A binder to this site on a bacterial HicB family protein has to satisfy several kinds of chemistry at once. The target presents a helical patch of leucine, isoleucine and methionine, with lysines toward one end and glutamates toward the other, next to strands and loops that expose aromatic rings and backbone polar groups.

Target sequence: MAKDLDYYLNLNWTLIEGEDLDFEGNPYHYIEIKEIPSFAFCAKTIEKARENYKKQLKLSLMIMLEEGEEIVEPGQGDDDDEDWESLCPGG

Starting binder sequence: SFSETTRYALEVALEDAREYIAHYEAGETPPDISKSYVRMFDYLTRQMAKEDSADARELIRLLAYGFDSLDNLRRMEAVLERLLQ

Each design mutates the best binder so far, called the incumbent, and is compared with it. All structures and outcomes are computational predictions, and none has been checked by experiment.

## Design 1: positions 37 and 39

The binder carrying Y37->D + R39->A is predicted to match the incumbent in binding the target. In the binder's second helix, Y37 lies against target F41 and Q56, whereas D37 only hydrogen-bonds to Q56. Alanine gives up the contacts of R39 with target S60, I63 and M64 and its salt bridge to E69. New hydrogen bonds from binder T29 and S34 may compensate. Neither mutation is kept.

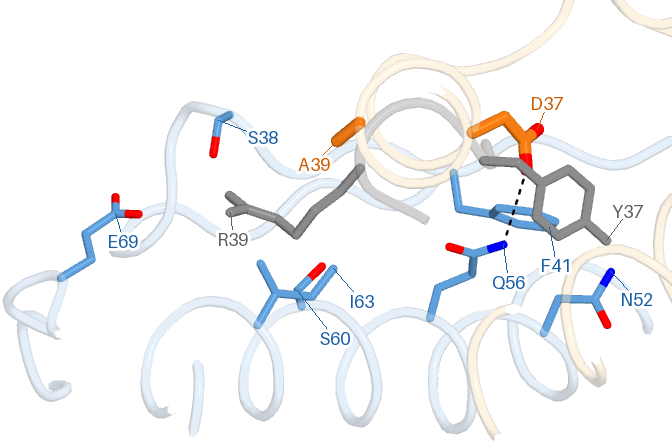
Y37->D + R39->A near target F41, Q56, I63 and E69, with old side chains gray, new ones orange and target residues blue. These views use one predicted model apiece and draw its polar contacts as dashes; the text goes by what most predictions agree on, which may be fewer bonds.

## Design 2: positions 35 and 39

If the binder takes on K35->I + R39->H, its engagement with the target is expected to be preserved. In the second helix, position 35 exchanges contact with target L87 for S38. Histidine still reaches target S60 and I63, but not M64 or E69, again suggesting that the R39 salt bridge is dispensable. The incumbent stays.

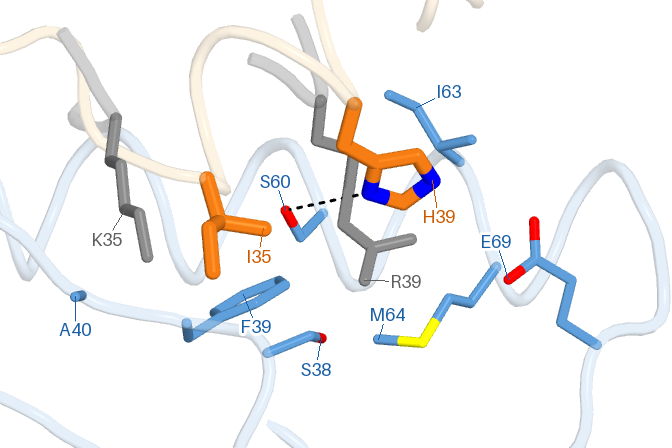
K35->I + R39->H beside target S38, S60, I63, M64 and E69.

## Design 3: position 3

Carrying S3->D, the binder is essentially unchanged in predicted binding. S3, near the binder's N terminus, only grazes target E66. Aspartate puts a like charge close to that glutamate, but repulsion at so peripheral a position appears to cost little. Serine is retained.

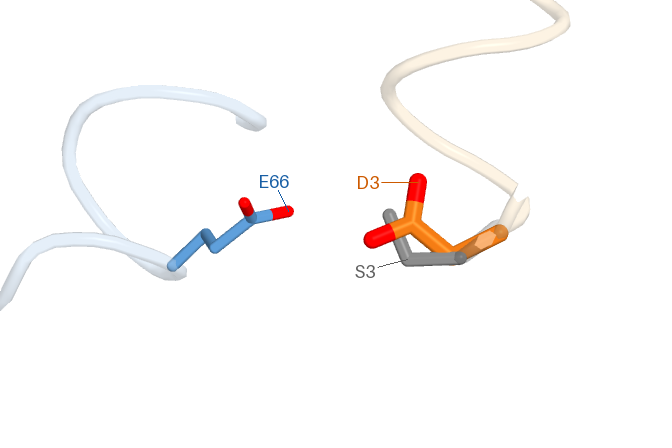
S3->D next to target E66.

## Design 4: positions 9 and 19

The modelled interface after A9->L + E19->D is far less stable, and the pair is discarded. In the binder's first helix, A9 rests on target L59, and leucine extends to I63 as well. Meanwhile binder T5 loses target I63, binder Y37 loses target F41, and the shorter D19 drops the salt bridge to target K48. Leucine may crowd a close-fitting surface, although this design cannot separate the two mutations.

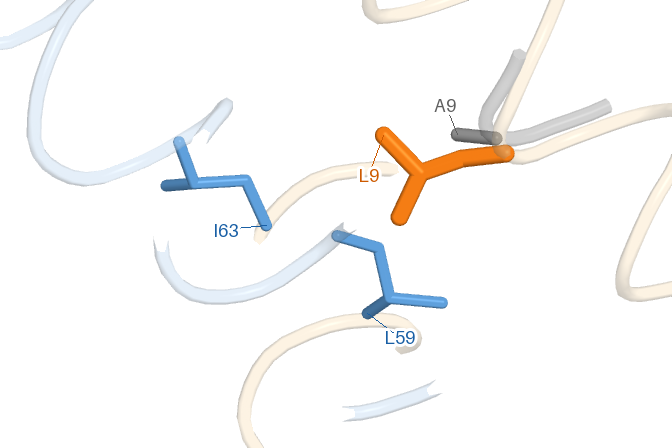
A9->L against target L59 and I63.

## Design 5: position 40

With M40->V, the binder roughly equals the incumbent in computed binding. Either side chain reaches target L59 from the second helix, so a smaller, branched hydrophobic group seems sufficient. Binder V12 and P31 gain contacts with target L59 and C42, respectively, while binder Y37 loses target F41. Methionine stays.

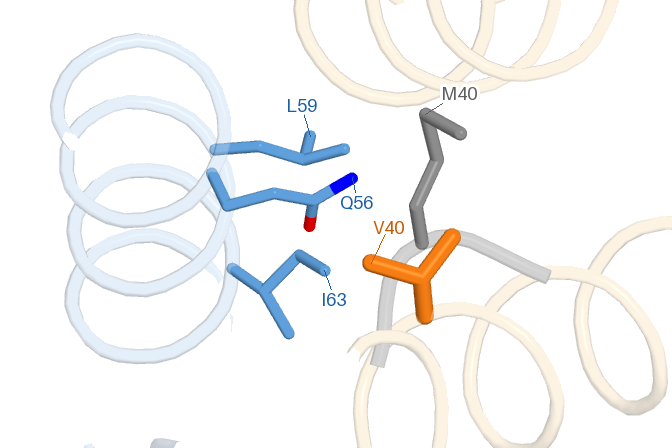
M40->V among target Q56, L59 and I63.

## Design 6: position 15

If E15->N is introduced, predicted engagement holds steady. The first-helix glutamate forms a salt bridge with target K55, which asparagine scarcely reaches. Binder D16 also pairs with that lysine, which may make the second charge redundant. The mutation is not carried forward.

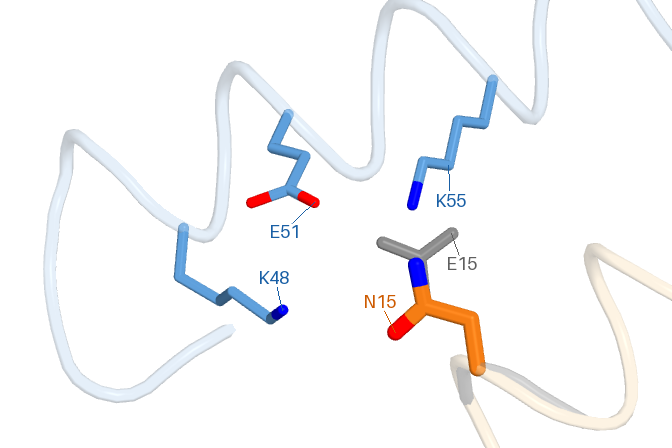
E15->N near target K48, E51 and K55, with the old binder laid onto the new pose.

## Design 7: positions 37 and 47

Carrying Y37->Q + Q47->K, the binder improves in predicted binding and becomes the incumbent. Both positions lie in the second helix. Q37 gives up the tyrosine's packing against target F41 and only brushes Q56. Position 47, previously at the fringe of target E66 and E67, now forms a salt bridge with E66. Binder V12, H23 and P31 also gain contacts with target L59, K44 and C42, respectively. A positive charge plausibly suits the acidic end of the site, but neither mutation is tested alone.

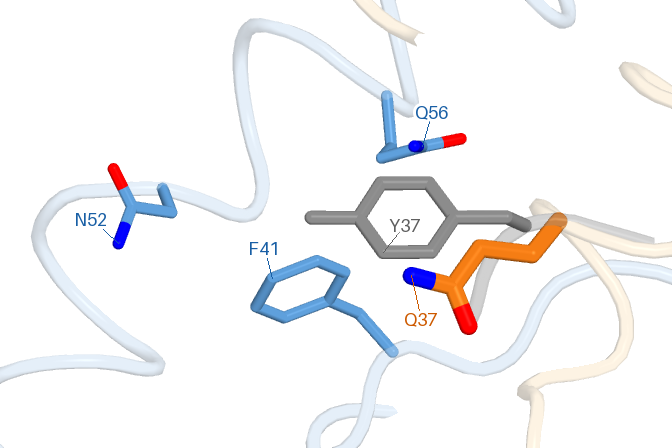
Y37->Q beside target F41, N52 and Q56.

## Design 8: positions 31 and 39

The interface after P31->I + R39->W is predicted to be about as stable as that of the new incumbent, which stays. In the binder loop between the first two helices, isoleucine keeps the proline's contacts with target C42, A43 and K44 and adds Y28. Tryptophan lies against target I36, S38, S60 and M64, but forfeits the arginine's I63 contact, S38 hydrogen bond and E69 salt bridge. Gains and losses may cancel.

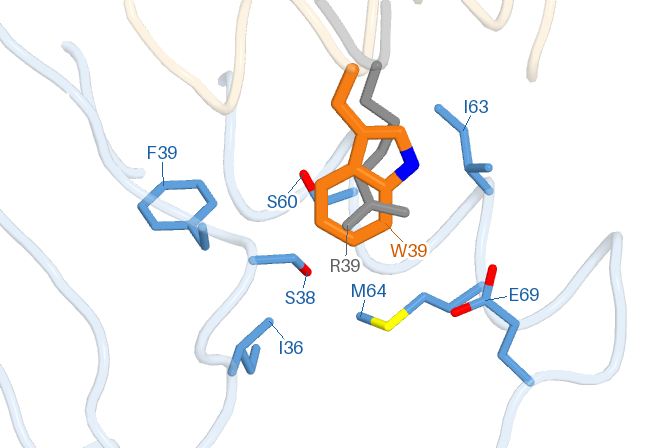
R39->W among target I36, S38, S60, I63, M64 and E69.

## Design 9: position 46

The binder with R46->K is on a par with the incumbent in modelled binding. Both second-helix side chains form a salt bridge with target E67, suggesting that either positive group serves here. Arginine is retained.

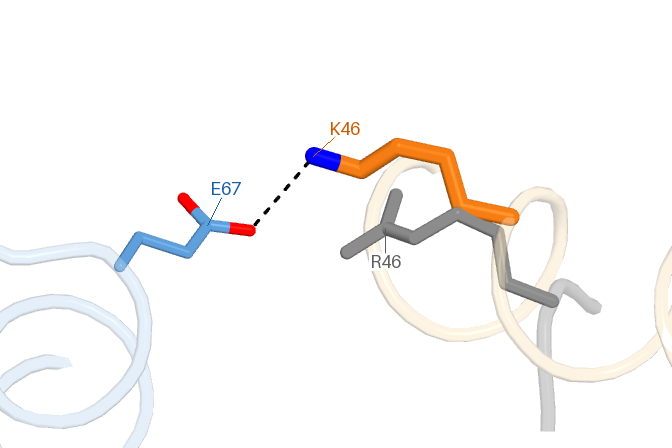
R46->K opposite target E67.

## Design 10: positions 15 and 35

If the binder takes on E15->M + K35->T, its engagement is expected to stay about the same. Methionine lies along target K55, and the salt bridges from binder positions 15 and 16 both disappear. Binder K35 contacts target S38, F39 and A40 and hydrogen-bonds to the P37 backbone, whereas threonine bonds to the backbone of S38 and A40. These replacements may offset the lost charge pairs. The incumbent stays.

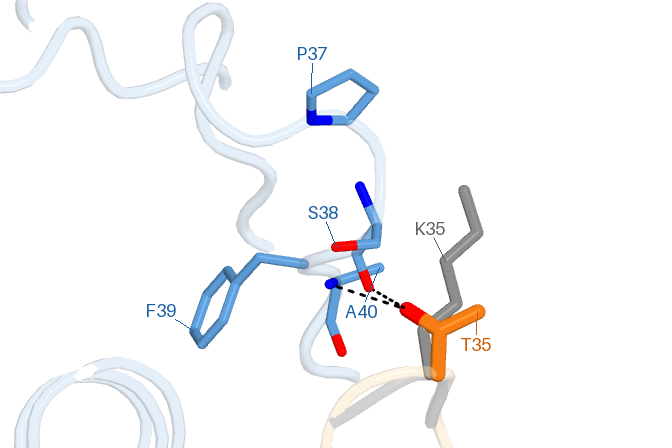
K35->T along target P37, S38, F39 and A40.

## Design 11: positions 4 and 36

Carrying E4->F + S36->N, the binder is severely impaired in predicted binding, and the pair is rejected. First-helix E4 rests against target M62, which phenylalanine hardly touches despite being more hydrophobic. S36, early in the second helix, makes two hydrogen bonds to the backbone of target A40. Asparagine stays against target F39 and Q56 but trades those bonds for one to S60, and binder P31 loses target C42, A43 and K44. Disruption of this backbone pairing is a plausible cause, though F4 may contribute.

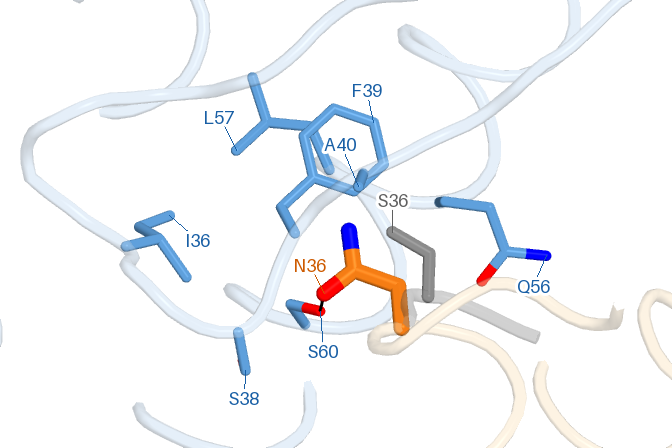
S36->N among target F39, A40, Q56 and S60.

## Design 12: positions 31 and 35

The computed interface after P31->W + K35->F is less stable, so the incumbent stands. Tryptophan gains target Y28 but loses C42. Phenylalanine gains a backbone hydrogen bond with target A40 but loses P37 and F39. Binder T29 and S34 lose their hydrogen bonds to target K44 and A40, although binder E28 gains a salt bridge to K44. Since smaller replacements are tolerated at both positions, one or both rings may be too bulky for the loop's fit.

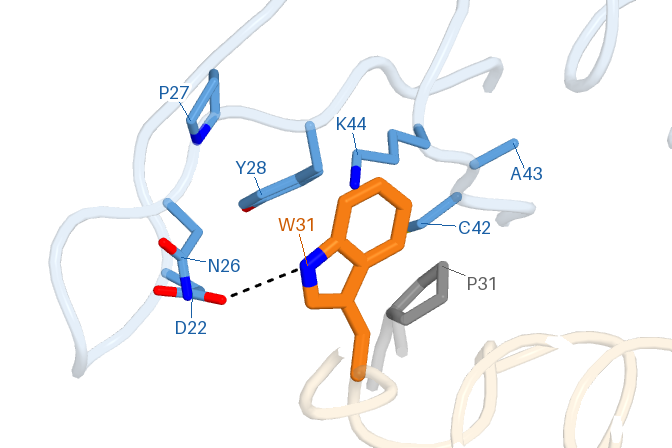
P31->W near target Y28, C42, A43 and K44.

## Design 13: position 43

The binder carrying Y43->L falls far below the incumbent in predicted binding. The second-helix tyrosine lies against target I63 and E66 and hydrogen-bonds to E66. Leucine keeps only the I63 contact, and binder R39 also loses target S60 and M64. A ring tipped with a hydroxyl appears well suited to this boundary between hydrophobic and acidic surface. Tyrosine stays.

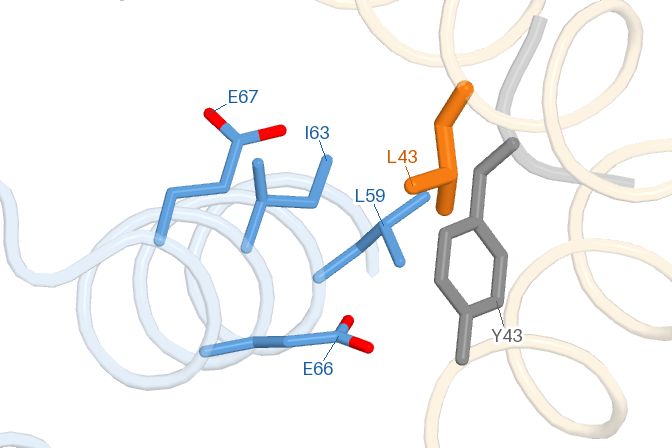
Y43->L beside target L59, I63, E66 and E67.

## Design 14: positions 36 and 46

If S36->L + R46->K is introduced, engagement is predicted to weaken. K46 keeps the salt bridge to target E67 and is neutral alone in design 9, which points to position 36. Leucine contacts target A40, F41 and C42 but lacks both of the serine's hydrogen bonds to A40, and binder T29 and P31 lose their contacts with target K44. As with asparagine, a larger side chain seems to prevent close backbone pairing. Neither mutation is kept.

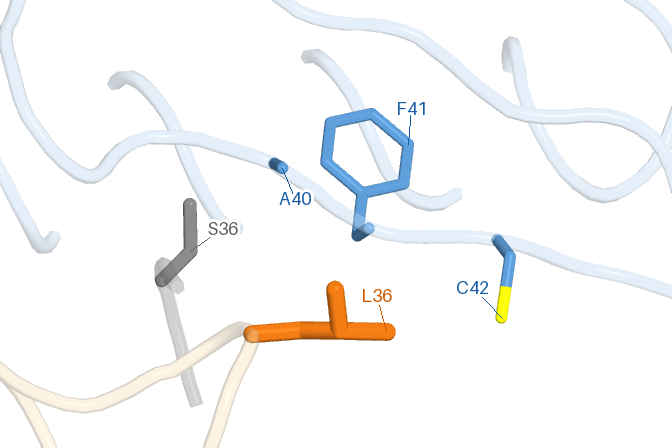
S36->L near target A40, F41 and C42, with the old binder laid onto the new pose.

## Design 15: positions 15 and 19

Carrying E15->D + E19->D, the binder shows no real change in computed binding, and the incumbent remains. D15 preserves the salt bridge to target K55, while D19 forms one with target K48, which E19 only skims in this incumbent. Tolerance of D19 makes A9->L the likelier source of the loss in design 4, although the backgrounds differ.

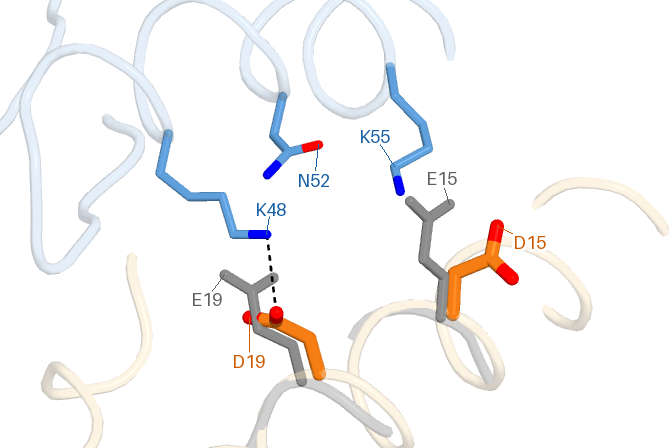
E15->D + E19->D facing target K48, N52 and K55.

## Design 16: position 32

The interface after D32->P is predicted to be more stable, and this design becomes the incumbent. The loop aspartate makes only marginal contact with target C42, whereas proline sits against target Y28. Proline packs well on aromatic rings and restricts backbone motion, and either property could explain the gain.

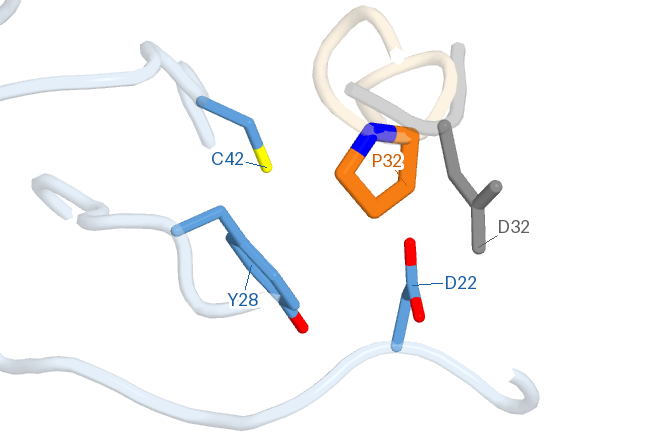
D32->P near target D22, Y28 and C42.

## Design 17: position 8

The binder with Y8->F matches the incumbent in predicted binding. Both first-helix rings lie against target K58, L59 and M62. Only the hydrogen bond to the backbone of target K55 is lost, so the hydroxyl appears to add little. Tyrosine is retained.

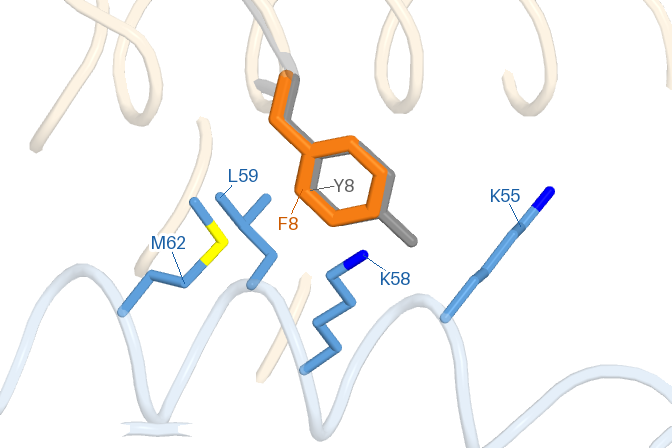
Y8->F among target K55, K58, L59 and M62.

## What the predictions favor

The best binder of the series is design 16, which carries D32->P + Y37->Q + Q47->K and ranks far above the starting binder in predicted binding, with a confidently modelled interface.

Final binder sequence: SFSETTRYALEVALEDAREYIAHYEAGETPPPISKSQVRMFDYLTRKMAKEDSADARELIRLLAYGFDSLDNLRRMEAVLERLLQ

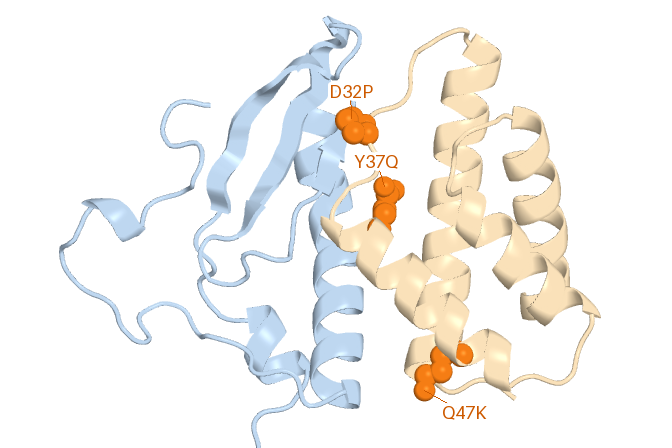
The final complex, with the target pale blue, the binder pale orange and the side chains from D32->P + Y37->Q + Q47->K as orange spheres.

The predictions favor a binder that covers target L59, M62 and I63 with an aromatic ring at binder position 8, modest hydrophobic side chains at 12 and 40, probably a small residue at 9, and above all tyrosine at 43. Positive side chains at binder positions 46 and 47 complement target E67 and E66, although the benefit of K47 is seen only together with Q37. Along the target's strands and loops, the models prefer proline at binder position 32, against target Y28, and a small serine at 36, paired with the backbone of target A40.

Binder positions 3, 15 and 39 accept the replacements tried, so a modelled salt bridge is not necessarily an important one. The changes to avoid are leucine in place of Y43 and larger side chains at 36. On the less certain evidence of paired mutations, the predictions also disfavor added bulk at 9 and large aromatic rings at 31 and 35 together.